User: How does an antibody grip a mostly helical surface where exposed leucines lie among charged and polar side chains? It has to cover the greasy spots while giving buried polar groups new partners. The target is the PNT domain of human GA-binding protein alpha chain.

Target: AALEGYRKEQERLGIPYDPIQWSTDQVLHWVVWVMKEFSMTDIDLTTLNISGRELCSLNQEDFFQRVPRGEILWSHLELLRKYV

Starting Fv: VH: EVQLLESGGGLVQPGGSLRLSCAASGFTFSDSYMSWVRQAPGKGLEWVSSINYNGDFIYYADSVKGRFTISRDNSKNTLYLQMNSLRAEDTAVYYCARFRTKILGTGLGMDVWGQGTTVTVSS VL: QAVLTQPASLSASPGASASLTCTLRSGIGVPPPSSYWYQQKPGSPPQYLLRYFSDSFKQQGSGVPSRFSGSKDASANAGILLISGLQSEDEADYYCMINHNDTYVFGGGTKLTVL

In silico complex, binder last:
Amino acid sequence: AALEGYRKEQERLGIPYDPIQWSTDQVLHWVVWVMKEFSMTDIDLTTLNISGRELCSLNQEDFFQRVPRGEILWSHLELLRKYV
Amino acid sequence: EVQLLESGGGLVQPGGSLRLSCAASGFTFSDSYMSWVRQAPGKGLEWVSSINYNGDFIYYADSVKGRFTISRDNSKNTLYLQMNSLRAEDTAVYYCARFRTKILGTGLGMDVWGQGTTVTVSS
Amino acid sequence: QAVLTQPASLSASPGASASLTCTLRSGIGVPPPSSYWYQQKPGSPPQYLLRYFSDSFKQQGSGVPSRFSGSKDASANAGILLISGLQSEDEADYYCMINHNDTYVFGGGTKLTVL
């Protein structure tokens, strides 16, 4: 499913399984991948131009203040973090 | 006008300490990530350290970890670099740079630089 | 082995184009990172030119002419700064930078001469 799809990208590109280890550009790669996979068009990439450590420090409320239409991103992030 | 002004450089013996300051004006300092970048005489740029808008996330180059401490005082619009256990290879011009905006990270590189302050570590 | 390699020098004529490369060490930059580009003239601090992540995510520095642009060459594992319509004031040192792990890394710089 969604987890397996991104795991394949992570394996192909050597992106760490644990998002807390991601660089800023790896966070951006993940956002772009999710947007493409789920046909999202209204996410401002500059809202998530942050490191994996910073991304993983956001609680749900803080995340949605940054990314109001980010439900799929949030759910996918939680999935990735759960199964590291 | 957006400005960054470094101070605190000087001549110091190996093993000594210096504290650099960077005064910011013309923008909302507390919304910005800040960095220190150095340049040894006749050499290229070397990133030293970065700190996010509120100081919760701090990053160091391997060459300075354990010796240098970045900090900020948002009430004074000032960035600091405490440099301890200085070595000859720390000799450089030290630049203060604004890296990106609060929380959202604008995607900007180091878009505002100071004029630099010179640190010389010599016997 | 350096993480980023830039040629030490490059020369080009006024009005021509210069293509400055920033090559990542093998096994680094997956996915290819943003390349950040800086210009530095003697006696002055660096100035930010642009960031290039992709054609859909890139940023020009404030006041930087459109003749400066970024791209990448995936087969060469390199970021590229293209300067078209070269002018004498473009003579400077050019540094690339990437985000690598939790750090930032600069290339060694390229001295561009406009003859």

Reply: All structures and outcomes here are computed rather than measured, so real binding may differ. Numbering is sequential along the heavy chain (HC) and light chain (LC).

Initially, LC S34 hydrogen-bonds to target D25, LC R51 forms a salt bridge with it, and LC F53 and F57 cover target L28. HC Y33, F57 and Y59 surround target E54. Each step is compared with the parent, the best design so far.

User: Which way does binding move with HC L104T plus LC S34N and N101A?

Reply: Predicted binding deteriorates, and the parent stays. The variant cannot be placed reliably. Of the replaced residues, only LC S34 hydrogen-bonds to the target, so asparagine may fit poorly beside target D25.

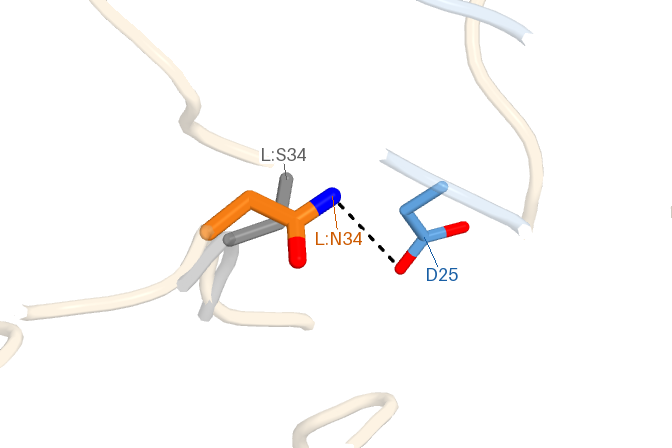
LC S34N near target D25, with the old binder overlaid on the new pose (old side chain gray, new orange, target blue). These views use one predicted model apiece and draw its polar contacts as dashes; a bond that most other predictions lack is treated as absent in the text.

User: Are HC I58E and G105K with LC S34Y worth it?

Reply: Probably not; binding is predicted to fall, and the pose is uncertain. The HC positions had little contact to lose, while tyrosine may be too bulky to reproduce serine's bonds to target D25.

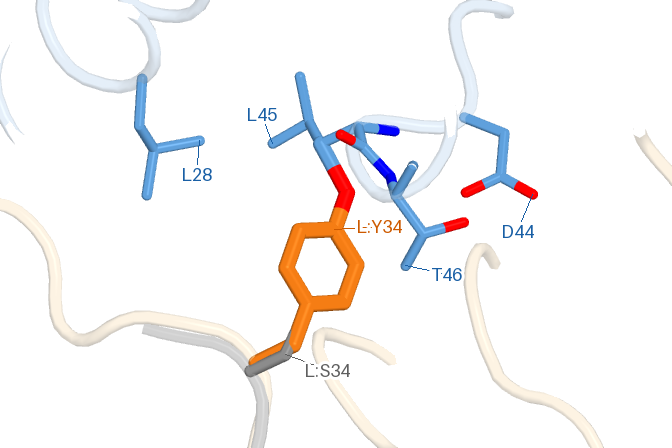
LC S34Y with target L28, D44, L45 and T46, old binder overlaid on the new pose.

User: Do LC V30W, P33R and N99M weaken the interaction?

Reply: Yes, in the prediction, and no dependable pose emerges. Methionine lacks the amide with which LC N99 can bond to the target T24 backbone, and tryptophan may crowd target L13, where valine rested.

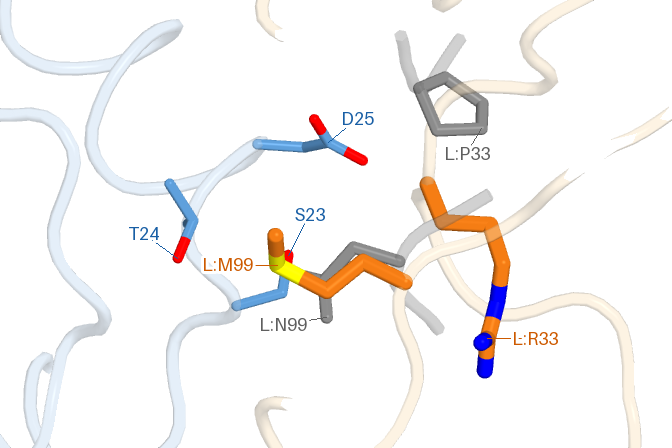
LC N99M and P33R beside target S23, T24 and D25.

User: What is the direction for HC G107P with LC P31E, P33A and N101G?

Reply: Predicted binding improves greatly, making this the parent. LC P31 lay against target I15 and H29. Glutamate instead forms a salt bridge with target R12 and touches L13, despite the like charge of target E9 nearby. LC P32 now covers target L13 and H29. The other mutated positions make little contact, so the charge pair and repacking plausibly help, though neither is isolated.

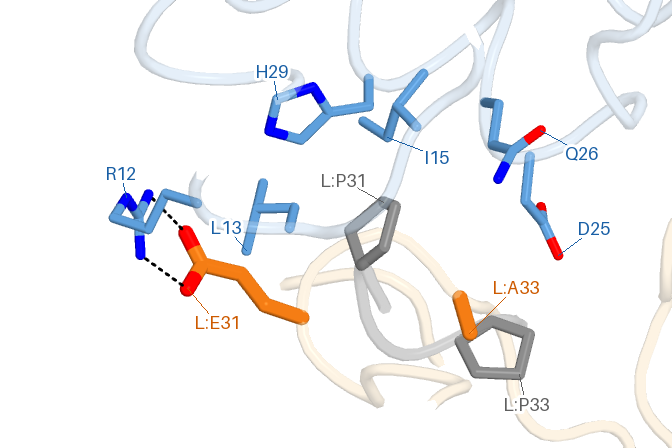
LC P31E and P33A with target R12, L13, I15, D25 and H29.

User: I'm considering LC E31D, P32R and R51T. Worthwhile?

Reply: Probably not; a large drop in binding is predicted. The shorter aspartate loses the bridge to target R12, and threonine gives up target D25 and N49. LC R32 makes backbone hydrogen bonds, but the pose shifts and HC Y33 loses target E54.

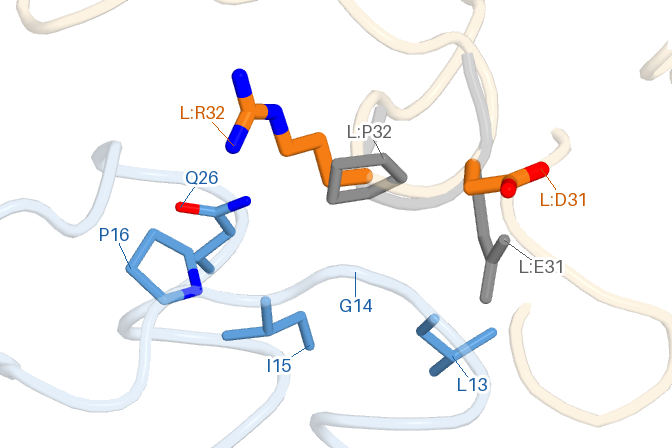
LC P32R and E31D near target L13, G14 and Q26, old binder overlaid on the new pose.

User: Do HC Y53Q and R100N with LC F53Y loosen the complex?

Reply: No, the modelled interaction tightens, and all three carry forward. The contacts don't explain why: HC N100 loses arginine's bond to the target N49 backbone, HC Q53 makes no lasting contact, and LC Y53 keeps target L28 but leaves D25 and H29.

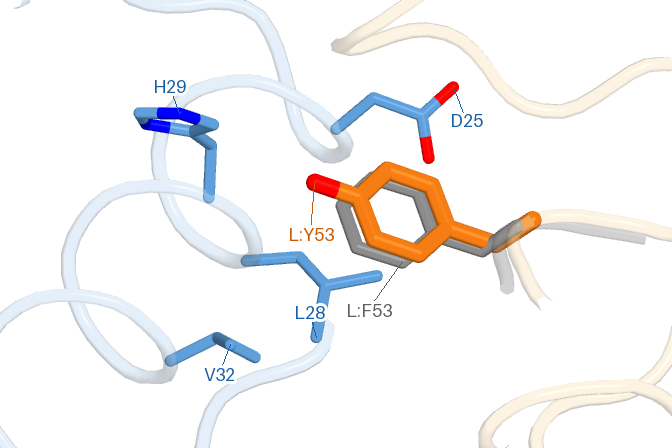
LC F53Y beside target D25, L28, H29 and V32.

User: How does binding change with HC Q53Y and K102Y plus LC G29S?

Reply: Essentially no change is predicted, so the parent stands. Neither tyrosine settles on the target, and serine only grazes target L13. New hydrogen bonds from HC L104 and T106 to target R66 and N49 bring no evident net gain.

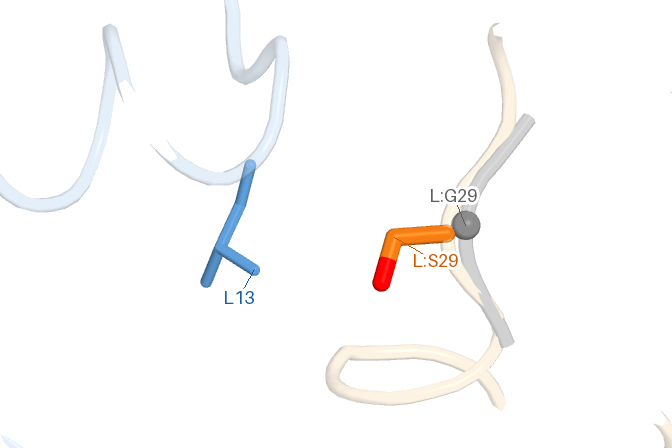
LC G29S near target L13.

User: Would HC K102F and I103S with LC P32G and F57Y pay off?

Reply: Probably not; expected binding falls. HC F102 gains target T46, T47 and R66, but HC S103 loses isoleucine's contact with T46. Glycine gives up proline's packing on target L13 and H29 and may loosen the loop. LC Y57 keeps the old ring's contacts.

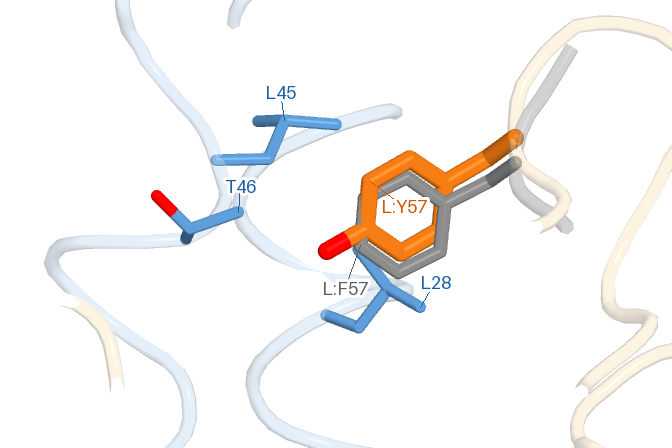
LC F57Y against target L28, L45 and T46.

User: Is the interaction weaker with HC K102Y and I103P plus LC Y53F?

Reply: No, it is predicted to be much tighter, and this becomes the parent. HC Y102 lies against target T47 and R66, where lysine had no stable contact, and LC F53 regains target D25 and H29. HC P103 leaves target T46, but HC P107 takes it up, and HC T101 bonds to target N49. Since HC K102Y made no lasting contact earlier, the neighboring proline may shape the loop to present the ring.

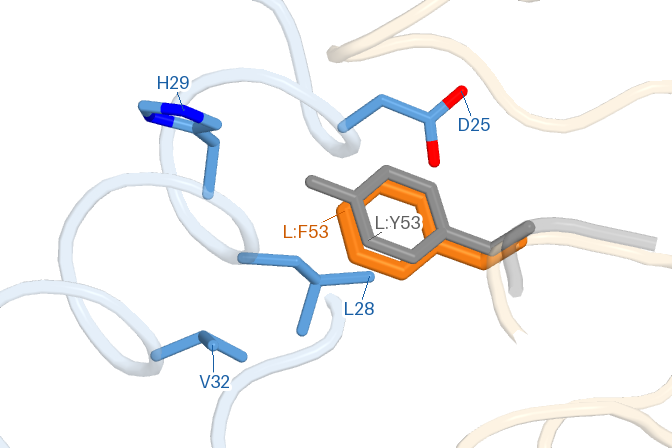
LC Y53F beside target D25, L28, H29 and V32.

User: Up or down for HC Y102Q and P107Y with LC E31Q?

Reply: Computed binding goes down. HC Q102 only brushes target R66, and HC Y107 keeps target T46 but loses N49. LC Q31 reduces the salt bridge with target R12 to a hydrogen bond, so charge may matter there.

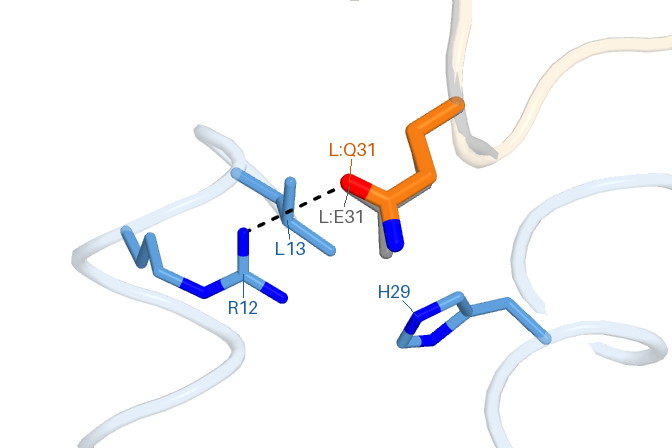
LC E31Q with target R12, L13 and H29.

User: Is HC Y102S worth making with LC E31G, P32V and F57Y?

Reply: Probably not; binding is predicted to fall steeply. LC V32 and Y57 preserve their predecessors' contacts. The likelier costs are the small residues: serine loses target T47 and R66, and glycine loses target R12 and L13.

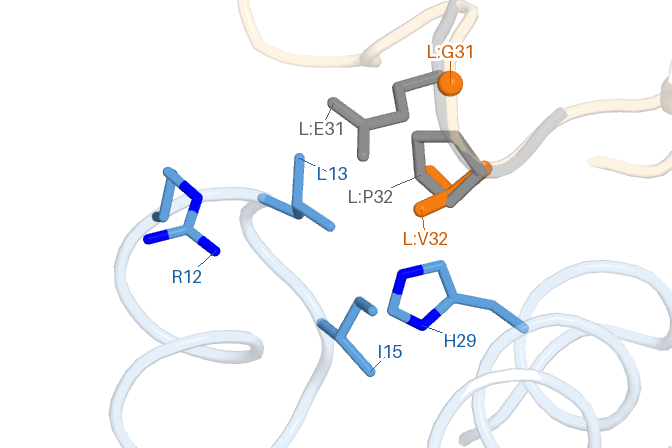
LC P32V and E31G with target R12, L13, I15 and H29.

User: Do HC N52L plus LC N99Y and D102E weaken binding?

Reply: Yes, severely in the prediction, leaving no trustworthy pose. LC N99 hydrogen-bonded to both backbone and side chain of target T24, an arrangement a large ring probably cannot copy. The other two positions only skimmed target E54 and R53.

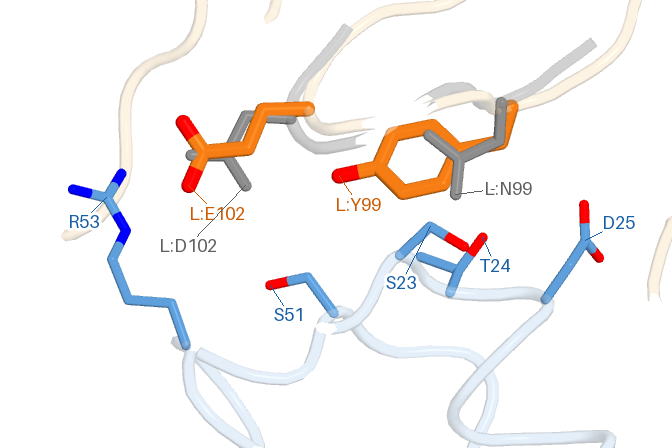
LC N99Y and D102E near target T24, D25, S51 and R53.

User: Where does binding go with LC P32I, A33L and F57Y?

Reply: It is expected to deteriorate. Isoleucine keeps proline's partners and leucine adds none, while LC Y57 loses target T46. HC T101 also loses target N49, and HC P107 loses T46, so the cost may be partly indirect.

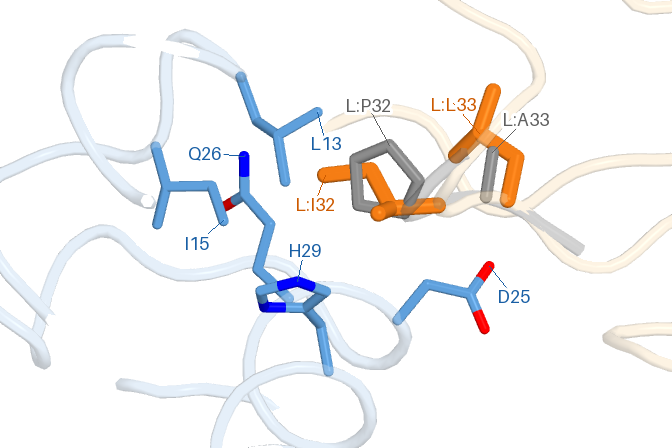
LC P32I and A33L near target L13, I15, D25 and H29.

User: Any value in HC F57W and P107A with LC A33P?

Reply: Probably not; weaker binding is predicted. Tryptophan covers the same target residues as phenylalanine, and LC position 33 stays peripheral. Alanine gives up proline's packing on target T46 and N49, and HC T101 loses its bond, which may account for the decline.

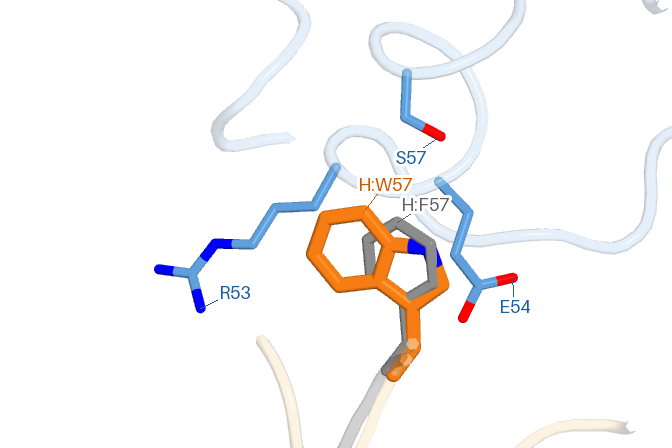
HC F57W against target R53, E54 and S57.

User: Does the interaction suffer with HC Y102G plus LC A33S and N99S?

Reply: Yes, it is modelled as weaker. Glycine removes the ring from target T47 and R66. LC S99 bonds to target D25 in place of T24, while LC S33 still hardly reaches the target.

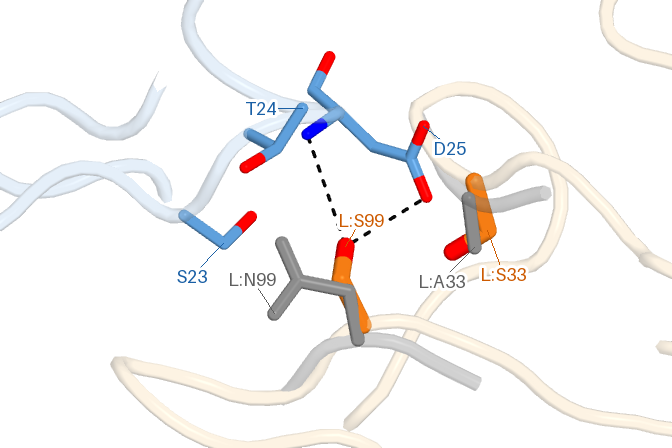
LC N99S and A33S beside target S23, T24 and D25.

User: Which design ranks highest overall?

Reply: The parent from step nine, predicted to bind far better than the start, with a confidently modelled interface. It carries HC Y53Q, R100N, K102Y, I103P and G107P, and LC P31E, P33A and N101G.

Its sequence: VH: EVQLLESGGGLVQPGGSLRLSCAASGFTFSDSYMSWVRQAPGKGLEWVSSINQNGDFIYYADSVKGRFTISRDNSKNTLYLQMNSLRAEDTAVYYCARFNTYPLGTPLGMDVWGQGTTVTVSS VL: QAVLTQPASLSASPGASASLTCTLRSGIGVEPASSYWYQQKPGSPPQYLLRYFSDSFKQQGSGVPSRFSGSKDASANAGILLISGLQSEDEADYYCMINHGDTYVFGGGTKLTVL

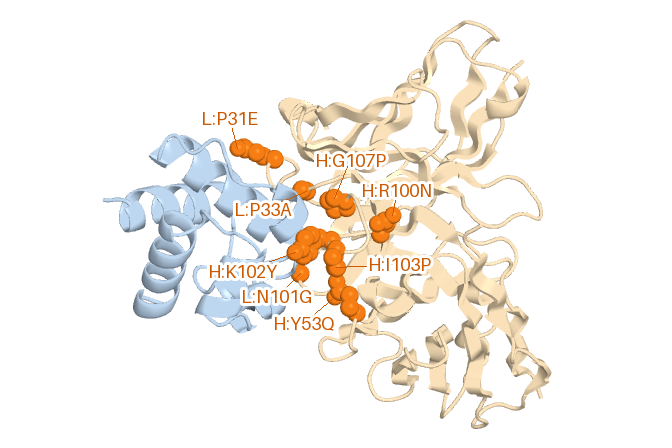
The final complex, target pale blue and binder pale orange, with side chains that differ from the start as orange spheres.

User: So what does this target want from a binder?

Reply: The predictions favor rings over its exposed side chains: LC F53 and F57 on target L28, HC Y102 on target T47 and R66, and HC Y33, F57 and Y59 around target E54, where the tyrosines also hydrogen-bond. They favor well-matched polar partners too: LC E31 for target R12, LC S34 and R51 for target D25, LC N99 for target T24, and HC T101 for target N49. Prolines suit LC 32 and HC 107, providing packing and perhaps rigidity.

They disfavor bulk at LC 34 or 99, a shortened or neutral LC 31, and loss of LC R51 or the HC 102 ring. Because every step combines mutations, each single-position preference remains an inference.